Nanobody replacements at the interface with an Acetobacter DUF736 domain-containing protein

Target, a DUF736 domain-containing protein from Acetobacter: MPRYQATLTRNQAGRYQGTVTDQHTGNQIEFPDCSKERKAGRWIVSGKSTTPSLPEWFLEMRSMGDGLFEITATEDRNFLIRFPECEPDEIDGQSGIIGWADDVQLIAARKERAA

Starting nanobody (VHH), numbered sequentially along the chain: EVQLLESGGGEVQPGGSLRLSCAASGFTFSLYDMSWYRQAPGKQREWVSTIMADGSTYYAESVKGRFTISRDNAKNTLYLQMSSLRAEDTAVYYCAALNPFFSDTPSPPPDDFDYWGQGTLVTVKP

Here is the predicted structure of the unmutated complex.
């Protein structure tokens, strides 16, 4: 079972929300107010986390043109979780996107080595 | 690897009937809203009909009562049954797919669709 799960859903009011779940611990990062845009022939949905006990994360989903989607979750300058082959699904009777990831990447270490 | 392939176009007399098909592959067909558009020579592509993933159907006013949209999720196929055809129905007919996650309307602008077929020509003879 992959460690991380990302979901994006659209509620009946047409608003978007996302969740990244650490499936080992059950801890969640919530993105309760995401927005969509159409850019360069792709759908993009993005938003910021509002979980009070955690640093701010940024979620972005984009369509990849092959029936699949990519989701990234980044914490400022430190961490990146990539969900590379997210699929459409029905979540709680609503349209959604779901993906899985095994690892988190450390962003800061890459910048130090590039110098 | 996503494909939408229309078929069933041809020449027909006024008042005649045709059935168009659109075979889909490379995505989870049952989760998508499916639409027919058409484009007559010298005109903009116009919306004809939509069948949503939940089975709800919608029609442009100009085709209500004459056209019936349907889908067979087991065969990954979209259909358009056309009857009482008129000269103004002459056009290239396109199928298109949009994930309802992004849809605000039964008749989205063409640029919103994720996938398009290459089209099939319907000619209604004078």
């Amino acid at each position: 079972m992959p460690r991380y799960q990302a979901t994006l859903t659209r509620n009946q009011a047409g608003r978007y929300q996302g969740t990244v779940t650490d499936q080992h611990t059950g801890n969640q990062i919530e993105f309760p107010d995401c927005s969509k845009e159409r850019k360069a022939g792709r759908w993009i949905v993005s938003g910021k986390s509002t979980t009070p006990s955690l640093p701010e994360w940024f979620l972005e989903m984009r369509s990849m043109g092959d029936g699949l989607f990519e989701i990234t979750a980044t914490e400022d300058r430190n961490f990146l979780i990539r969900f590379p082959e997210c699929e459409p699904d029905e979540i709680d009777g609503q349209s959604g996107i779901i993906g899985w990831a095994d690892d988190v990447q450390l962003i800061a270490a890459r910048k130090e080595r590039a110098a | 690897e996503v494909q939408l392939l229309e078929s069933g176009g041809g020449e027909v007399q006024p008042g005649g009937s045709l059935r168009l098909s659109c075979a889909a592959s490379g995505f989870t067909f049952s989760l998508y809203d499916m639409s027919w558009y058409r484009q007559a020579p010298g005109k903009q592509r116009e919306w004809v009909s939509t069948i949503m993933a939940d089975g709800s159907t919608y029609y442009a006013e100009s085709v209500k009562g004459r056209f019936t949209i349907s889908r067979d999720n087991a065969k990954n196929t979209l259909y358009l049954q056309m009857s009482s055809l008129r000269a103004e129905d002459t056009a290239v007919y396109y199928c298109a797919a949009l994930n309802p996650f992004f849809s605000d309307t039964p008749s989205p602008p063409p640029d919103d669709f994720d996938y398009w077929g290459q089209g099939t020509l319907v000619t209604v003879k004078p």

All structures and binding effects described here were computed, not measured.

(1) The first step made the CDR3 replacement D112L. Binder D112 had rested against target W43 and shared a backbone hydrogen bond with it. With D112L engineered in, the binder was predicted to be a looser partner for the target. Leucine contacted target R38 and W43, and binder Y32 and F101 gained contacts, but the hydrogen bond to W43 was lost. The added packing apparently did not make up for removing aspartate beside a positively charged arginine.

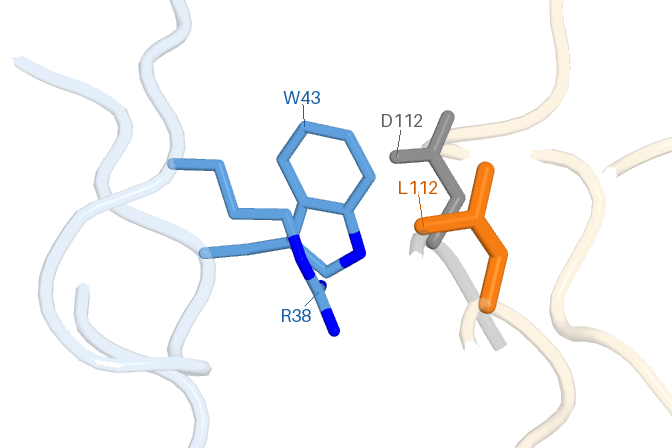
D112L beside target R38 and W43, with the old side chain in gray, the new one in orange and target residues in blue. In every panel, a dashed line is a polar contact in that particular model; some don't hold up in repeat predictions, and the text doesn't count them.

(2) F102D and Y115Q were combined in CDR3. Binder F102 had packed against target W43, M61 and F69, with a backbone hydrogen bond to K36, while binder Y115 had hydrogen-bonded to the backbone of target G67. With this pair, the modelled association deteriorated sharply. The variant could not be placed reliably on the target. Putting a charge into a hydrophobic patch was a plausible cause, although the two replacements were not separated.

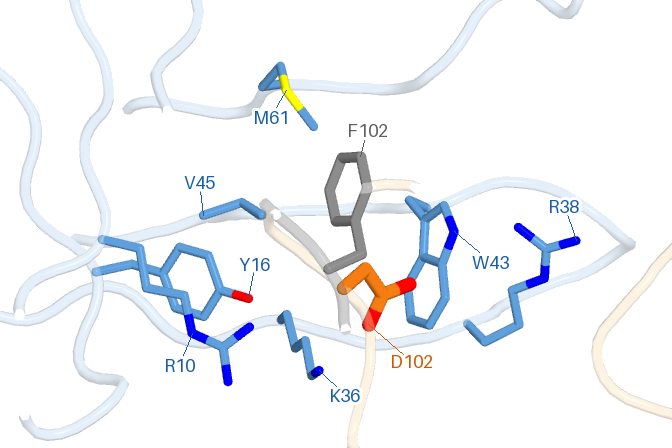
F102D laid onto the parent pose, with target residues including K36, W43 and M61.

(3) D112G removed the binder side chain that lay against target W43. The variant was predicted to perform worse than the parent sequence. Glycine only grazed target R38 and W43, and the backbone hydrogen bond was gone, suggesting that the aspartate helped hold this stretch of CDR3 in position.

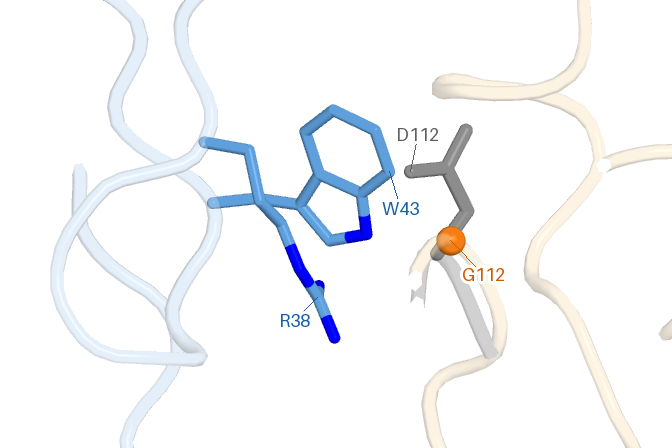
D112G with target R38 and W43.

(4) D114T replaced a CDR3 aspartate that formed a salt bridge with target R38 and a hydrogen bond with target W43. For D114T, computed binding was much lower. No dependable bound structure emerged. The short, branched threonine probably gave up the aspartate's interactions without reaching far enough to make others.

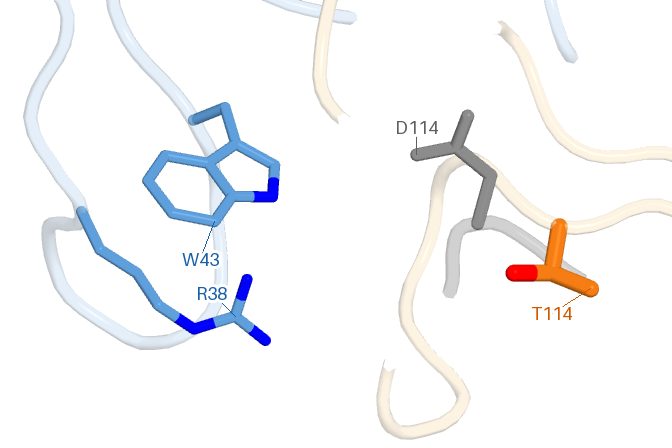
D114T with target R38 and W43.

(5) L98W enlarged a CDR3 residue that leaned on target W43. With L98W introduced, the predicted affinity fell. The tryptophan made no consistent contact with the target, and binder F101 lost its backbone hydrogen bond to target R10 while gaining contact with M61. The indole may have been too bulky for the space, shifting the loop.

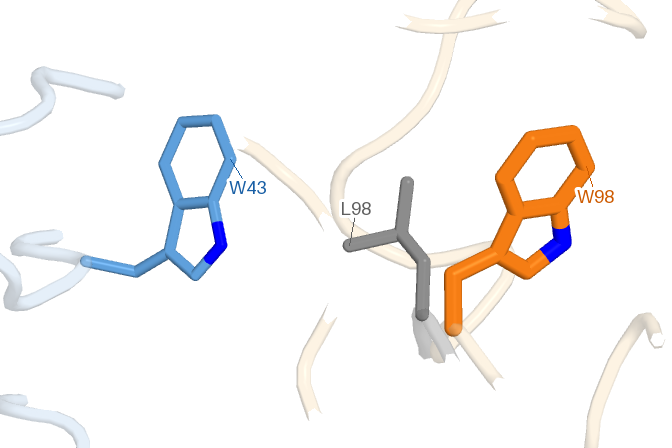
L98W with target W43.

(6) P100K replaced a CDR3 proline that only brushed target R10 and S95. Once it carried P100K, the binder was expected to be a tighter partner. Lysine formed a salt bridge with target E90 and lay against S95, while binder D112 gained a backbone hydrogen bond to target R38. A flexible, polar side chain probably made better use of this polar edge of the site. The variant became the parent sequence.

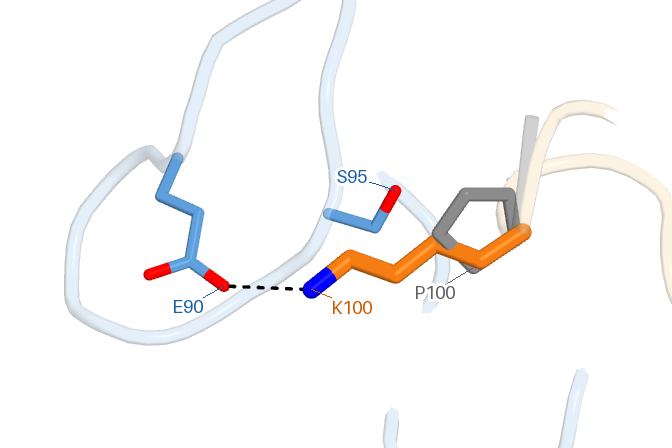
P100K with target E90 and S95.

(7) N99E altered the neighbouring CDR3 residue, which had been in marginal contact with target F69 and P88. With N99E, association appeared to weaken in the model. Glutamate lay against target F69, and binder F101 gained contact with target M61. The cost of holding a carboxylate against a nonpolar surface probably outweighed these additions.

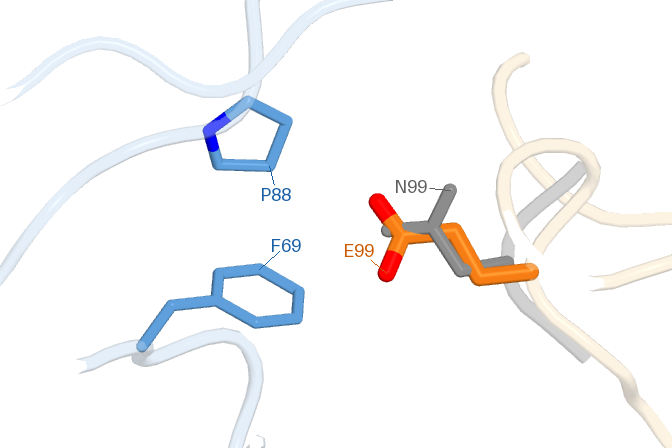
N99E with target F69 and P88.

(8) N99F and K100N were introduced together. Binder N99 had scarcely reached target F69 and P88, whereas binder K100 had paired with target E90 and contacted S95. Against the target, the variant was predicted to perform better than the parent sequence. The new phenylalanine settled against target F69, P88 and I97, and the asparagine hydrogen-bonded to target S95 in place of the salt bridge. Binder L31 gained contact with target D89 and binder F101 a backbone hydrogen bond to target S95, although binder D114 lost its hydrogen bond to target W43. Covering the nonpolar patch plausibly helped, but this step alone could not apportion the gain. Both replacements were carried forward.

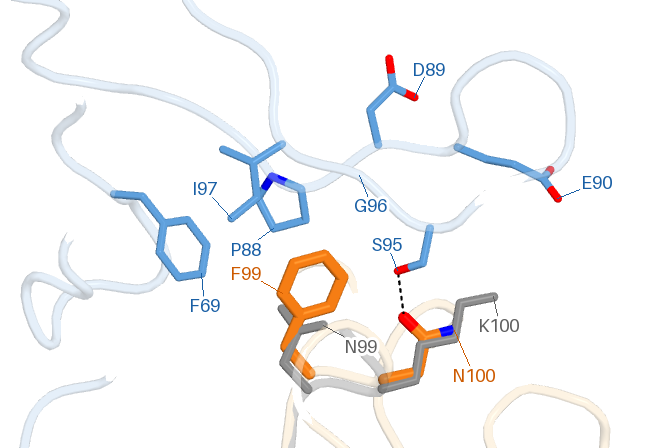
N99F and K100N with target residues including F69, P88, E90, S95 and I97.

(9) F101Y and F102D changed adjacent CDR3 rings. Binder F101 had sat among target L8, T9, R10, Y16, S95, G96 and I97, and binder F102 against target K36, W43, M61 and F69, each also making backbone hydrogen bonds. For this pair, predicted binding was far lower. The complex was too uncertain for contacts to be assigned. Both replacements added polarity where nonpolar rings had been packed, and either could have been responsible.

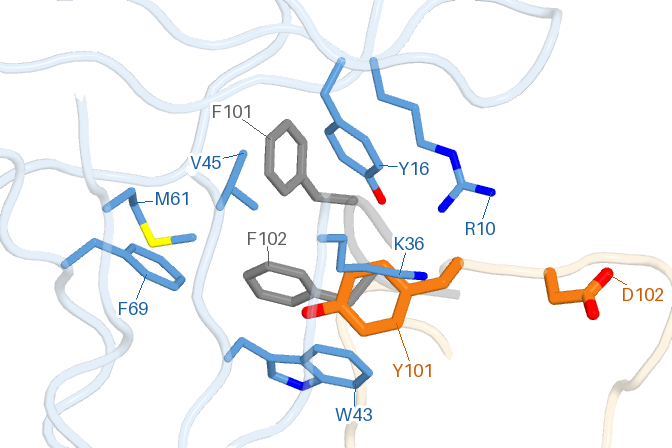
F101Y and F102D laid onto the parent pose, with target residues including R10, Y16, W43, M61 and F69.

(10) F99E replaced the binder ring that covered target F69, P88 and I97. With F99E introduced, the computed affinity fell steeply. Glutamate retained only the contact with F69. Also lost were the contact of binder L31 with target D89, the backbone hydrogen bond of binder F101 to target S95 and the salt bridge of binder D104 with target R10, although binder F102 reached target V45. A charge on this hydrophobic patch seemed to unsettle the wider interface.

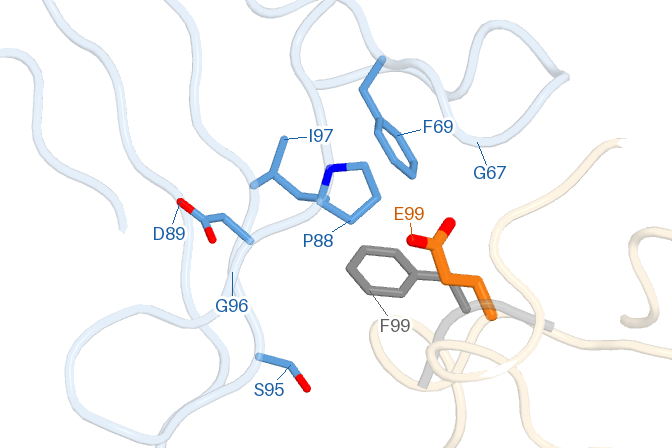
F99E with target residues including F69, P88 and I97.

(11) F101P was paired with D112S. Besides its extensive packing, binder F101 had made backbone hydrogen bonds to target R10, Y16 and S95, while binder D112 had engaged target W43. With both engineered in, the binder was predicted to be a far looser partner. No reliable binding arrangement was found. Proline lacks both the aromatic ring and a backbone amide hydrogen and may have distorted the loop, but serine could also have contributed.

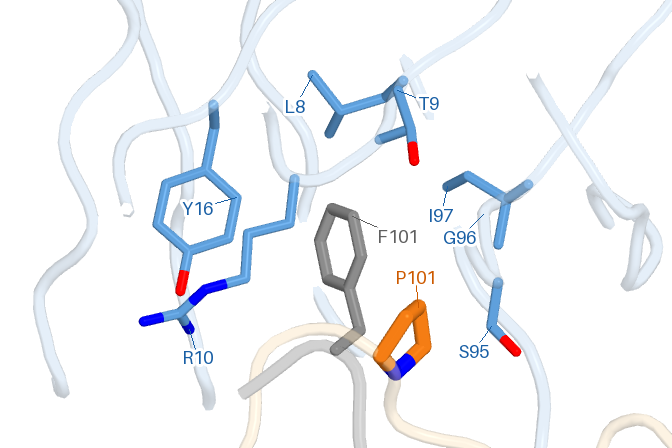
F101P with target residues including L8, R10, Y16, S95 and I97.

(12) D114M replaced the binder aspartate that still formed a salt bridge with target R38. With D114M, the modelled association improved. Methionine gave up the salt bridge and lay against target W43 and F69, while binder F102 lost its packing against target K36. Unlike threonine, tried on an earlier parent sequence, this long, flexible side chain apparently reached enough aromatic surface to repay the lost charge pair. The variant became the parent sequence.

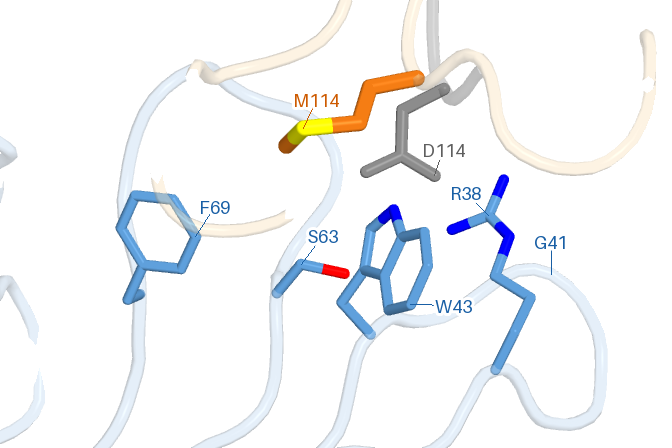
D114M with target residues including R38, W43 and F69.

(13) L31Y in CDR1 was combined with Y115N in CDR3. Binder L31 had touched target P88 and D89, and binder Y115 had rested on target G65 while hydrogen-bonding to the G67 backbone. The variant performed worse than the parent sequence in the prediction. The new tyrosine kept the leucine's partners, and the asparagine bonded to the backbone of target G65. Binder M114 moved from target W43 and F69 to S63 and G65, and binder F113 lost its backbone hydrogen bond to target R38. This rearrangement may explain the decline, though neither replacement was tested alone.

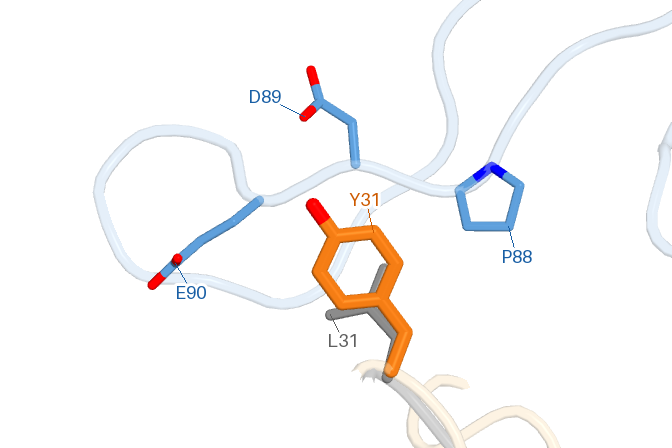
L31Y with target P88, D89 and E90.

(14) L31I and F101Y were made together. Binder L31 had contacted target P88 and D89, and binder F101 had filled the site lined by target L8 to R10, Y16 and S95 to I97. For this pair, computed binding was much lower. Isoleucine kept both contacts and added target S95. Tyrosine hydrogen-bonded to the backbone of target R10 and S95 but lost L8, T9 and I97. Binder T28 and Y32 gained contacts, whereas binder V2, L98 and S103 lost theirs. The hydroxyl may have kept the ring from seating fully, although an effect of L31I could not be excluded.

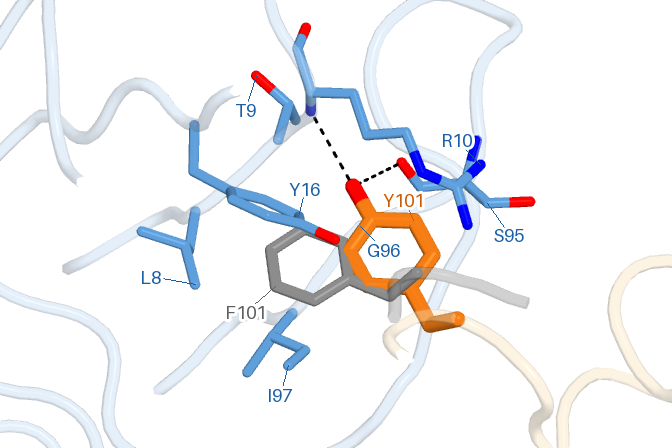
F101Y with target residues including L8, T9, R10, Y16, S95 and I97.

(15) F99N restored the starting residue where the binder's ring had lain on target F69, P88 and I97. With F99N introduced, the predicted affinity fell. Asparagine made only glancing contact with target F69, P88 and S95. Because no other contacts changed, the result supported a contribution from the phenylalanine itself.

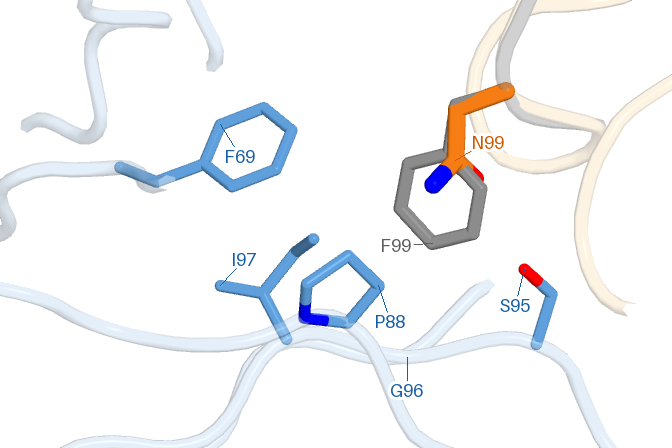
F99N with target residues including F69, P88, S95 and I97.

(16) D112E was combined with Y115L. Binder D112 had packed and hydrogen-bonded with target W43, and binder Y115 had engaged target G65 and G67. Carrying both replacements, the binder was expected to be a looser partner. Glutamate preserved the interactions with W43, whereas leucine found no stable contact. Loss of the tyrosine's interactions was a plausible explanation, but the two effects were not isolated.

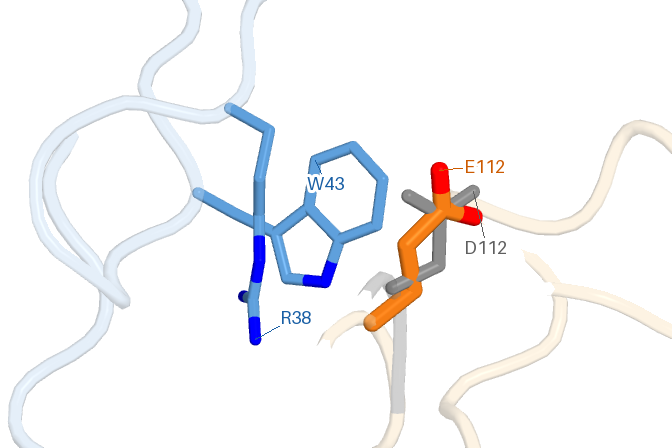
D112E with target R38 and W43.

(17) F101S removed the binder ring seated among target L8 to R10, Y16 and S95 to I97. With F101S, the modelled association deteriorated. Serine kept the backbone hydrogen bonds to target R10 and Y16 but lost the one to S95 and all of the ring's packing, while binder F102 gained contact with target Y16. The backbone bonds apparently held the loop in place without making up for the missing ring.

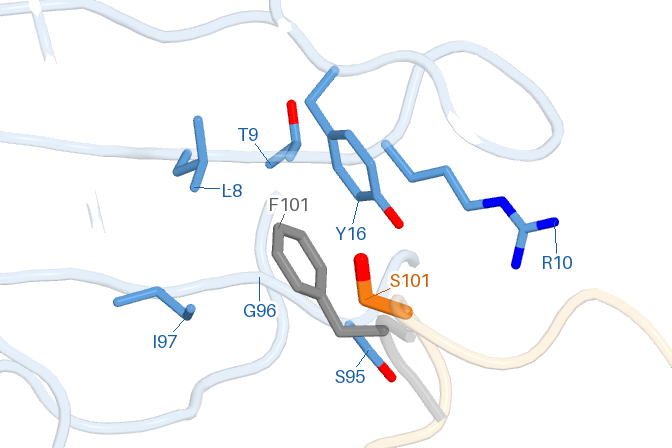
F101S with target residues including L8, R10, Y16, S95 and I97.

The best design was the product of step 12. It differed from the start by N99F, P100N and D114M and was predicted to bind far better, with a confidently modelled interface.

Final sequence: EVQLLESGGGEVQPGGSLRLSCAASGFTFSLYDMSWYRQAPGKQREWVSTIMADGSTYYAESVKGRFTISRDNAKNTLYLQMSSLRAEDTAVYYCAALFNFFSDTPSPPPDDFMYWGQGTLVTVKP

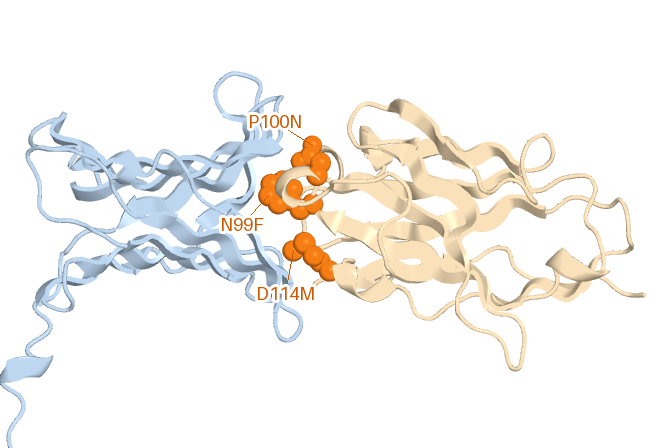
The whole final complex, with the target in pale blue, the binder in pale orange and the side chains that differ from the start as orange spheres.

Overall, the predictions favored a CDR3 that laid hydrophobic side chains across the target's strands. Phenylalanine suited binder position 99 against target F69, P88 and I97, position 101 in the site around target L8, Y16 and I97, and position 102 against target W43, M61 and F69, although position 102 was only changed alongside others. Near target W43, leucine was preferred to tryptophan at binder position 98, and methionine to aspartate at 114.

Around this core, the favored design kept polar contacts: binder N100 with target S95, binder D104 with target R10 and K36, binder Y115 with target G67, and backbone hydrogen bonds from binder residues 111 to 113 to target R38 and W43. The predictions argued against acidic residues at binder position 99 and probably 102, a small side chain at 101, leucine or glycine at 112, and threonine at 114. On the weaker evidence of paired replacements, they also disfavored tyrosine or proline at 101 and removal of the tyrosine at 115.